# Fitting a minibinder to an Sm domain

How can a small protein cover a patch where oily side chains sit among charged ones? Burying hydrocarbon is generally favorable, but a charge or backbone polar group that loses its water needs a new partner. Our target, an Sm domain-containing protein from the TACK group, poses this problem along its strands.

Target sequence: MEMSKYSEQDDMTAKNPLSVIFKHVGSTITVVLKSGEKYTGILSKVDNYMNLLIDEAIEEYGDKTTRYGRVLIRGNNILYIQLNKL

The starting minibinder, 92 residues long: NEYDPNLRFIVEGSDEKEKRGVEKLINEVFKAAREGKMKTEKEIKKVVKELVDEFIPPEEKAIKEMLIVLLEQSIEDYNKGKKVKIDVRLPQ

Here is the predicted structure of the unmutated complex.
């Protein structure tokens, strides 16, 4: 599984990317999949393989928006993750 | 009755066997909930663990742990009468 890069956190280059993501548990994140879907929701859990559990997730794909509840994403599907500043 | 108006789920992935295993798992978990087998936190943890172990191969340890959390939280909502929507994105 390749860890996706994100450009919005340049000051975090000295840190383990997983440790940064773990600090965002409980916060709203955006995940873009290699297949093009975009999920926005509350990061509930992340593991060492970058599998994600997202609560209150909203999927955007093309012009469609679909409200899900809980979304489990295997890490190898992830293109990149967008983290908001804490 | 297999129709459940309070449950919607989608499992996506390229491995049909893995996909079907997760689908069967979700169906059996919510069947057990409708049968009244998961009313307390202890019962939820026990039954979810047993079913995850039955339907998800032991080599998939990381996904098993994530599925347990997802299902426990979803059952808590379900027991409160909330509509539950689950999406599982397995490897494509």
């Amino acid at each position: 599984m390749e860890m996706s890069k994100y450009s919005e956190q340049d000051d975090m280059t000295a840190k383990n990317p997983l440790s940064v993501i773990f600090k965002h548990v409980g916060s709203t994140i955006t995940v873009v999949l290699k297949s093009g879907e975009k999920y926005t929701g509350i990061l509930s859990k992340v593991d060492n393989y970058m599998n994600l559990l997202i609560d209150e997730a909203i999927e955007e794909y093309g012009d469609k928006t679909t409200r899900y509840g809980r979304v489990l994403i295997r890490g190898n599907n992830i293109l990149y993750i967008q983290l908001n500043k804490l | 009755n297999e129709y459940d108006p309070n449950l919607r789920f989608i499992v996506e992935g390229s491995d049909e066997k893995e996909k079907r295993g997760v689908e069967k798992l979700i169906n059996e978990v919510f069947k057990a909930a409708r049968e009244g087998k998961m009313k307390t936190e202890k019962e939820i943890k026990k039954v979810v663990k047993e079913l995850v172990d039955e339907f998800i191969p032991p080599e998939e340890k990381a996904i098993k742990e994530m599925l347990i959390v997802l299902l426990e939280q979803s059952i808590e909502d379900y027991n409160k009468g909330k509509k539950v929507k689950i999406d599982v994105r397995l490897p494509q």

The binder lays its third helix across the target and pairs its second strand with a target strand. All structures and binding effects here, however plausible, are computed rather than measured. Each mutant is made by changing the best design so far and is compared with it.

## The helix and its neighboring strand

Q: How does the mutant with aspartate in place of Ser74 and isoleucine in place of Val88 compare with the starting design in affinity?

A: It is predicted to fall far short. Ser74 only grazes target Arg70, and Val88 rests against target Leu72. The mutant has no reliable bound structure, so contacts cannot tell us which change is responsible.

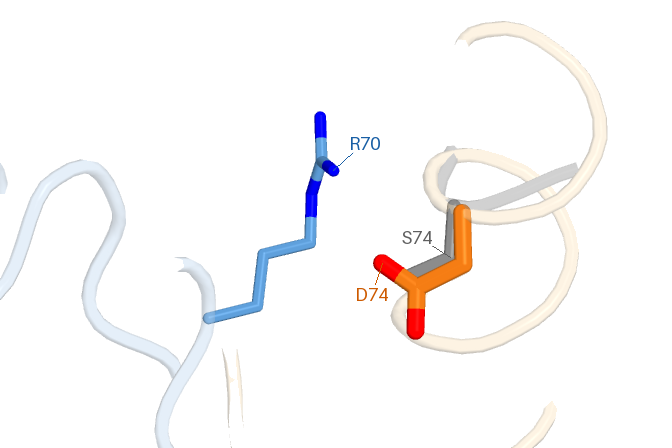
Aspartate in place of Ser74 near target Arg70, overlaid on the earlier pose, with the old side chain gray, the new one orange and target residues blue. These views use one predicted model apiece and draw its polar contacts as dashes; only those that persist from model to model count as bonds in the text.

Q: Does the mutant with lysine in place of Gln73 and tyrosine in place of Lys85 hold the target more tightly?

A: In the prediction, yes, and both changes carry forward. Lys73 gives up glutamine's hydrogen bond to target Arg70 but still lies against it. Tyr85 keeps the contact with target Tyr68 and the backbone bond to target Arg70, though not the one to target Gly69. An aromatic ring may suit its tyrosine neighbor, but neither change is tested alone.

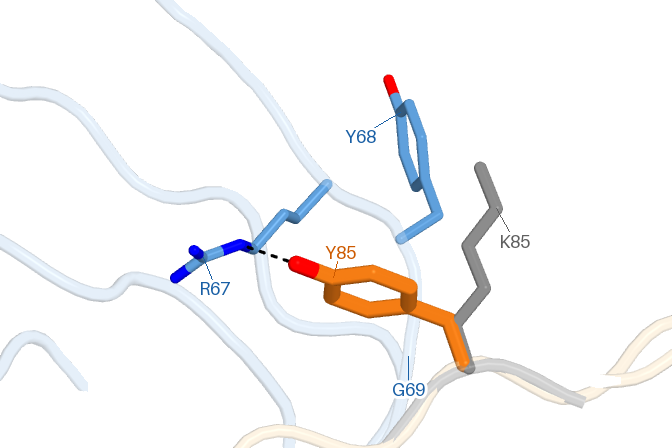
Tyrosine in place of Lys85, with target Arg67, Tyr68 and Gly69.

Q: What would you expect glutamine in place of Met66 and tyrosine in place of Asp87 to do to binding?

A: Weaken it greatly, the prediction suggests. Met66 nestles among target Lys45, Asp47, Asn51, Leu52, Leu53 and Leu72, while Asp87 hydrogen-bonds to target Tyr39. No dependable pose emerges. A polar amide among leucines could be costly, as could a bulky ring on the strand.

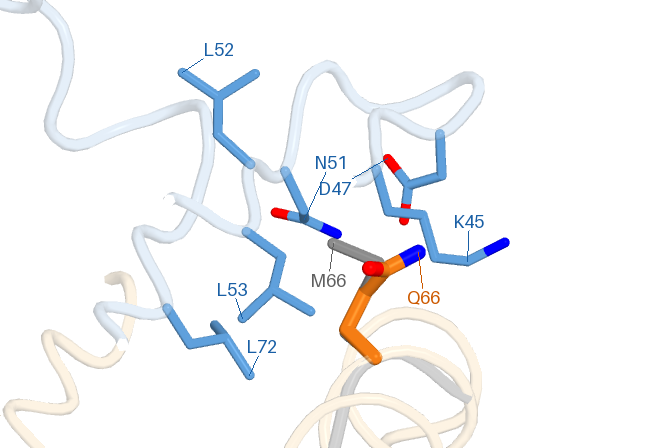
Glutamine in place of Met66, overlaid on the earlier pose, with target Leu52, Leu53 and Leu72.

Q: Is the mutant with aspartate in place of Ile63 and glutamine in place of Lys73 likely to gain or lose affinity?

A: It is expected to lose a great deal. Gln73 recovers its hydrogen bond to target Arg70. However, where Ile63 covers target Leu72 and Arg74, Asp63 merely brushes target Asn51 and Arg74. Lost nonpolar contact is a plausible cause, though both changes may contribute.

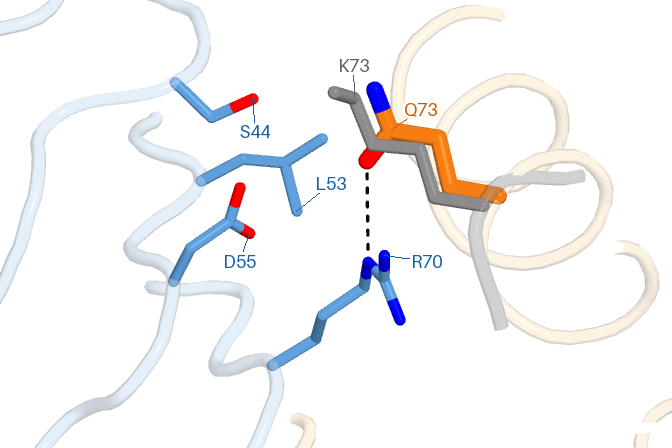
Glutamine in place of Lys73, with target Leu53, Asp55 and Arg70.

## The paired strand and nearby loops

Q: What are glutamate in place of Arg89 and glutamine in place of Leu90 likely to do to binding?

A: Sharply diminish it, by prediction. Arg89 forms salt bridges with target Glu37 and Glu59, and Leu90 bonds through its backbone to target Asn77. The mutant cannot be placed with confidence. Glutamate may be repelled by the two acids, but its effect is not isolated.

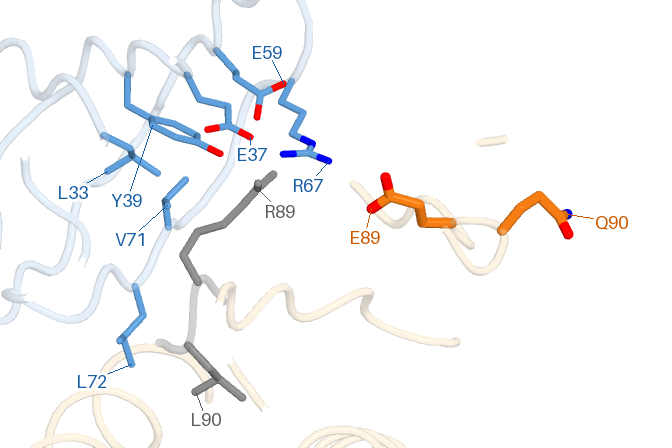
Glutamate in place of Arg89 and glutamine in place of Leu90, overlaid on the earlier pose, with target Glu37, Tyr39 and Glu59.

Q: How does the mutant with tryptophan in place of Asp87 compare with the best design so far?

A: Its predicted affinity falls far short, and its placement is uncertain. Asp87 sits close to the like charge of target Glu59, yet it hydrogen-bonds to target Tyr39 and pairs its backbone with target Arg70 and Leu72. A large ring may disrupt that arrangement, which would also fit the earlier tyrosine mutant.

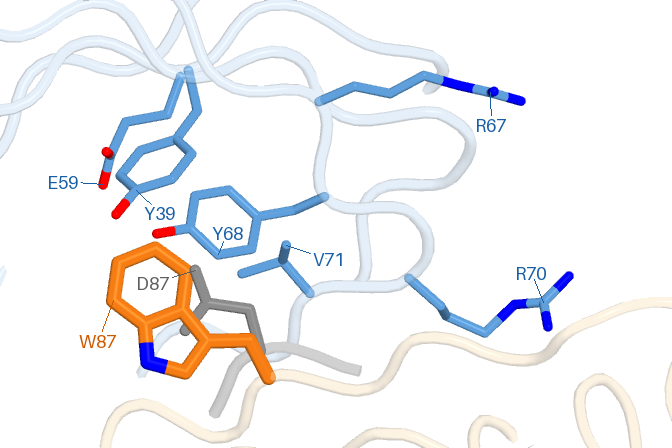
Tryptophan in place of Asp87, with target Tyr39, Glu59 and Val71.

Q: Does the mutant with proline in place of Glu60 and tyrosine in place of Arg89 grip more tightly?

A: Seemingly not; its modelled grip loosens greatly. Pro60 loses the salt bridge to target Arg74. Tyr89 hydrogen-bonds to target Glu37 but lacks arginine's salt bridges and backbone pairing. The binder shifts, gaining contacts through residues 6 to 8 while its helix loses some with target Leu53 and Leu72.

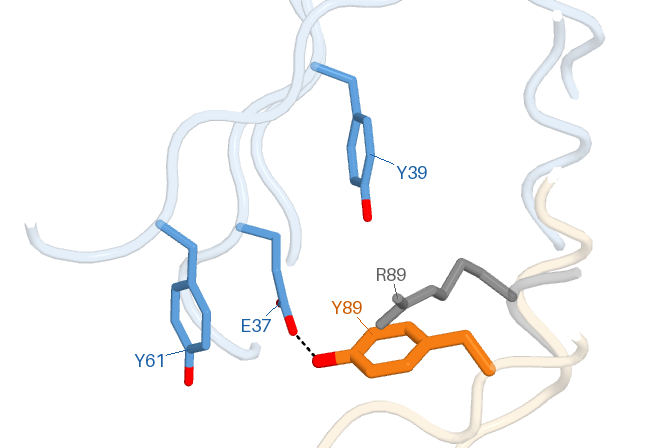
Tyrosine in place of Arg89, with the old binder overlaid on the new pose, beside target Glu37, Tyr39 and Tyr61.

Q: What would you expect from aspartate in place of Glu60 and isoleucine in place of Arg89?

A: Stronger predicted binding, and both changes carry forward. Ile89 trades arginine's salt bridges for contact with target Leu33, Tyr39, Val71 and Ile73, keeping the backbone bonds. Asp60 makes no steady contact in this model, and binder Glu12 now lies near target Glu37 and Glu59. Nonpolar packing may outweigh these electrostatic costs, although the two changes share the credit.

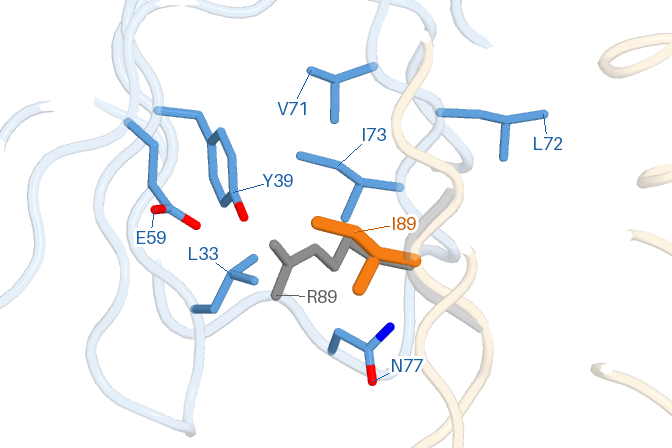
Isoleucine in place of Arg89, with target Leu33, Tyr39, Val71 and Ile73.

## Around the target's Leu72

Q: Is the mutant with leucine in place of Ile63 likely to gain or lose affinity?

A: It is predicted to gain, and becomes the best design so far. Isoleucine touches target Leu72 and Arg74, whereas leucine touches only the arginine, so contacts do not explain the gain. Leucine's greater preference for helices might.

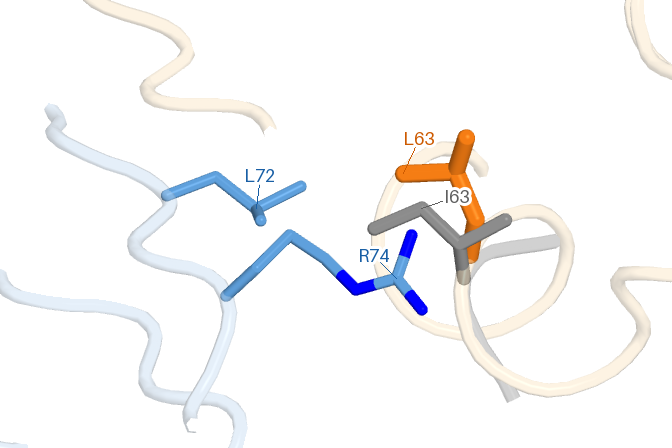
Leucine in place of Ile63, with target Leu72 and Arg74.

Q: What are threonine in place of Val88 and methionine in place of Leu90 likely to do to binding?

A: Greatly diminish it in the prediction, leaving no trustworthy pose. Val88 only skims target Leu72, and Leu90 reaches target Asn77 through its backbone. These modest contacts do not account for so large a loss.

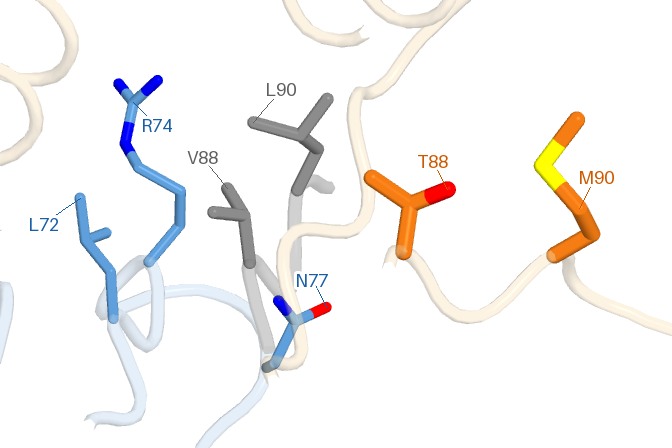
Threonine in place of Val88 and methionine in place of Leu90, overlaid on the earlier pose, with target Leu72, Arg74 and Asn77.

Q: How does the mutant with phenylalanine in place of Leu70 and serine in place of Lys73 compare with the best design so far?

A: Its computed affinity is far lower. Phe70 keeps leucine's contacts with target Leu53, Arg70 and Leu72 and adds target Val71. Ser73 gains a backbone hydrogen bond with target Arg70 but loses the salt bridge that Lys73 now makes to target Asp55. That loss, or crowding by the ring, may outweigh the added contacts.

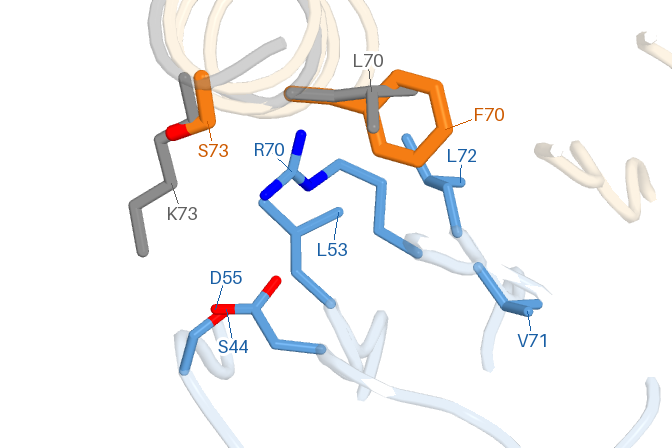
Phenylalanine in place of Leu70 and serine in place of Lys73, with target Leu53, Asp55, Arg70 and Leu72.

Q: Does the mutant with arginine in place of Leu63 and glutamine in place of Tyr85 hold on more tightly?

A: Seemingly not; its predicted hold is much looser, with no convincing pose. Leu63 lies against target Arg74, and Tyr85 against target Arg67 and Tyr68. Bringing two arginines together could hurt, as could removing the ring.

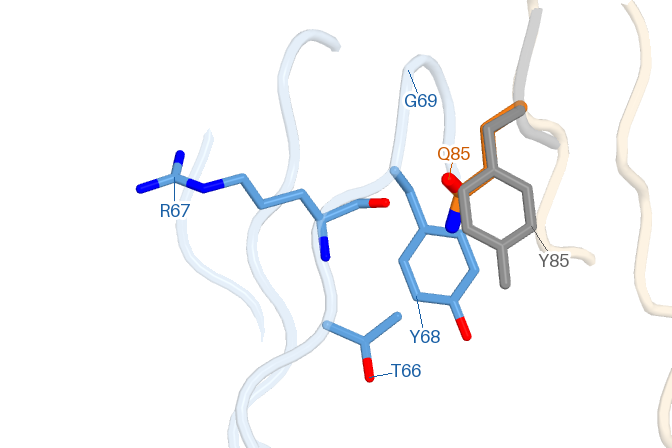
Glutamine in place of Tyr85, overlaid on the earlier pose, with target Arg67 and Tyr68.

## The strand and the binder's tail

Q: What would you expect alanine in place of Ile89 to do to binding, if anything?

A: It is expected to weaken it greatly. Alanine preserves the backbone bonds and still touches target Ile73, but no longer reaches target Leu33, Tyr39 or Val71. This single change suggests that strand pairing needs support from a side chain that covers the patch.

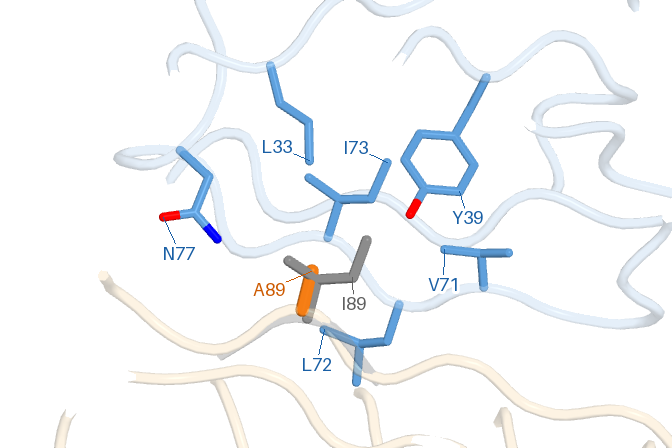
Alanine in place of Ile89, with target Leu33, Tyr39, Val71 and Ile73.

Q: Is the mutant with tryptophan in place of Tyr85 likely to gain or lose affinity?

A: Likely neither; predicted affinity holds, and tyrosine stays. Tryptophan keeps the backbone pairing and the contacts with target Arg67 and Tyr68. It also reaches target Thr66, to no evident benefit.

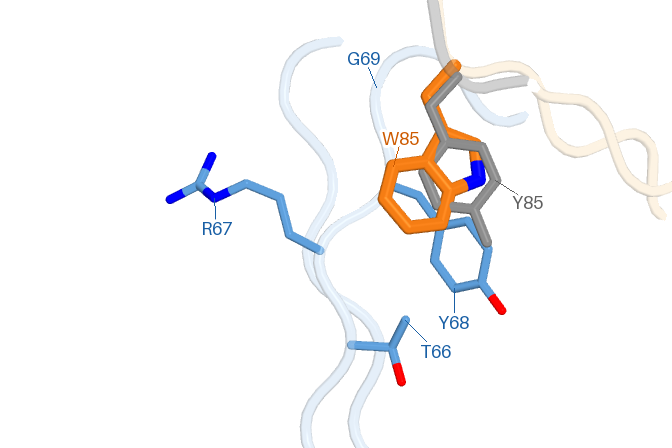
Tryptophan in place of Tyr85, with target Thr66, Arg67 and Tyr68.

Q: What is leucine in place of Gln92 likely to do to binding?

A: Little or nothing, by prediction, so glutamine stays. Both residues bond through the backbone to target Asn77, and leucine also leans on it. Elsewhere, Tyr85 loses touch with target Arg67 and Asp87 loses its bond to target Tyr39, so gains and losses may cancel.

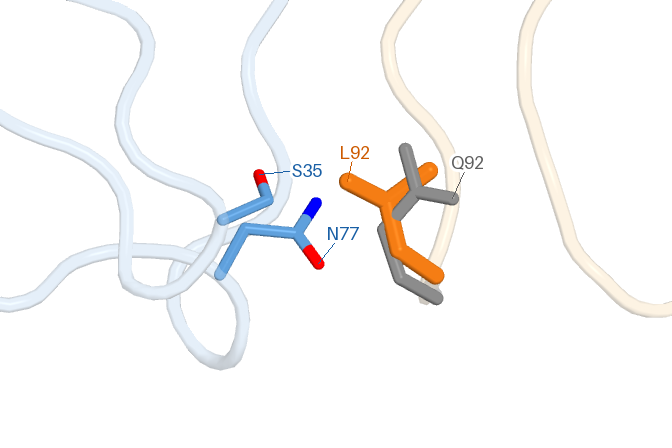
Leucine in place of Gln92, with target Ser35 and Asn77.

Q: How does the mutant with glutamate in place of Leu90 and leucine in place of Gln92 compare with the best design so far?

A: It falls far short in predicted affinity and has no reliable pose. Both original residues make backbone bonds to target Asn77. Since Leu92 alone is about neutral, Glu90 is the likely cause, though the contacts do not show why.

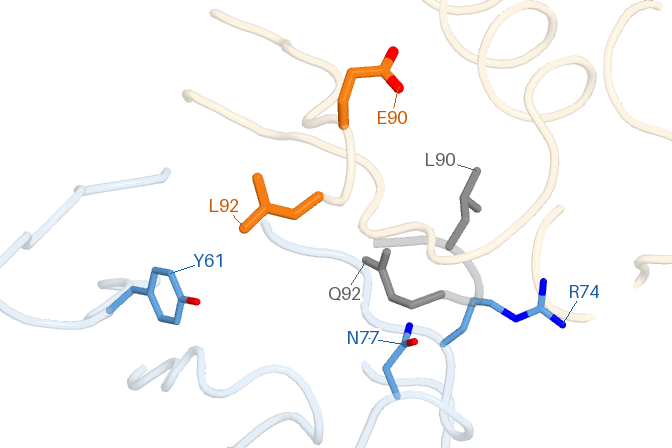
Glutamate in place of Leu90 and leucine in place of Gln92, overlaid on the earlier pose, with target Tyr61, Arg74 and Asn77.

Q: Does the mutant with valine in place of Ile89 and glutamine in place of Leu90 bind more tightly?

A: Seemingly not; its computed grip is far weaker. Val89 keeps the strand pairing but loses contact with target Val71 and the backbone bond to target Asn77, while Gln90 retains its own. The smaller valine may cover too little, but replacing Leu90 could matter as much.

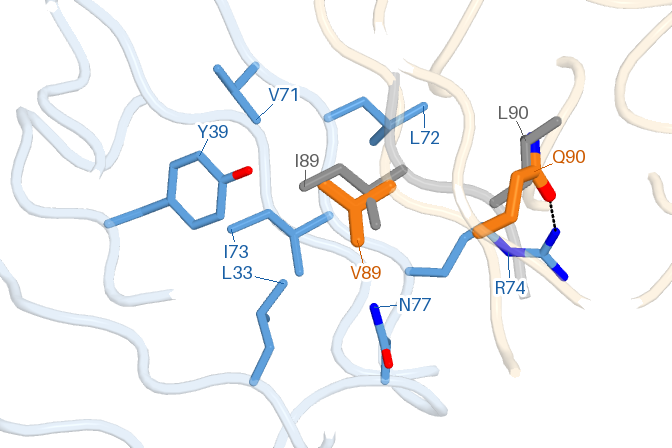
Valine in place of Ile89 and glutamine in place of Leu90, with target Leu33, Tyr39, Val71 and Asn77.

## The whole interface

The best design overall carries Asp60, Leu63, Lys73, Tyr85 and Ile89, and is predicted to bind far better than the start. Its interface is modelled with confidence, and here Asp60 does form a salt bridge with target Arg74.

Its sequence: NEYDPNLRFIVEGSDEKEKRGVEKLINEVFKAAREGKMKTEKEIKKVVKELVDEFIPPEDKALKEMLIVLLEKSIEDYNKGKKVYIDVILPQ

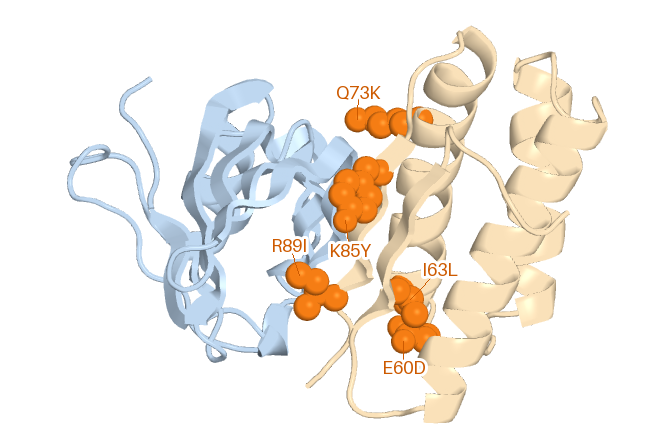
The final complex, with the target pale blue, the binder pale orange and side chains that differ from the start as orange spheres.

What does this target want? The predictions favor a binder strand whose positions 85, 87 and 89 pair with the target backbone between Gly69 and Arg74. They favor tyrosine or tryptophan at 85, aspartate rather than a large ring at 87, and isoleucine at 89 to cover target Leu33, Tyr39, Val71 and Ile73.

On the binder helix, the favored design sets Met66, Leu67, Val69 and Leu70 over the target's leucines and Leu63 against target Arg74. Charged residues complete the fit, with binder Lys73 meeting target Asp55 and binder Asp77 meeting target Arg70.

The clearest changes to avoid are tryptophan at 87, alanine at 89 and probably glutamate at 90. Paired changes also counsel, less firmly, against charge at 63, a polar residue at 66, a ring at 70, and replacing Val88 or Leu90, however little those two seem to touch.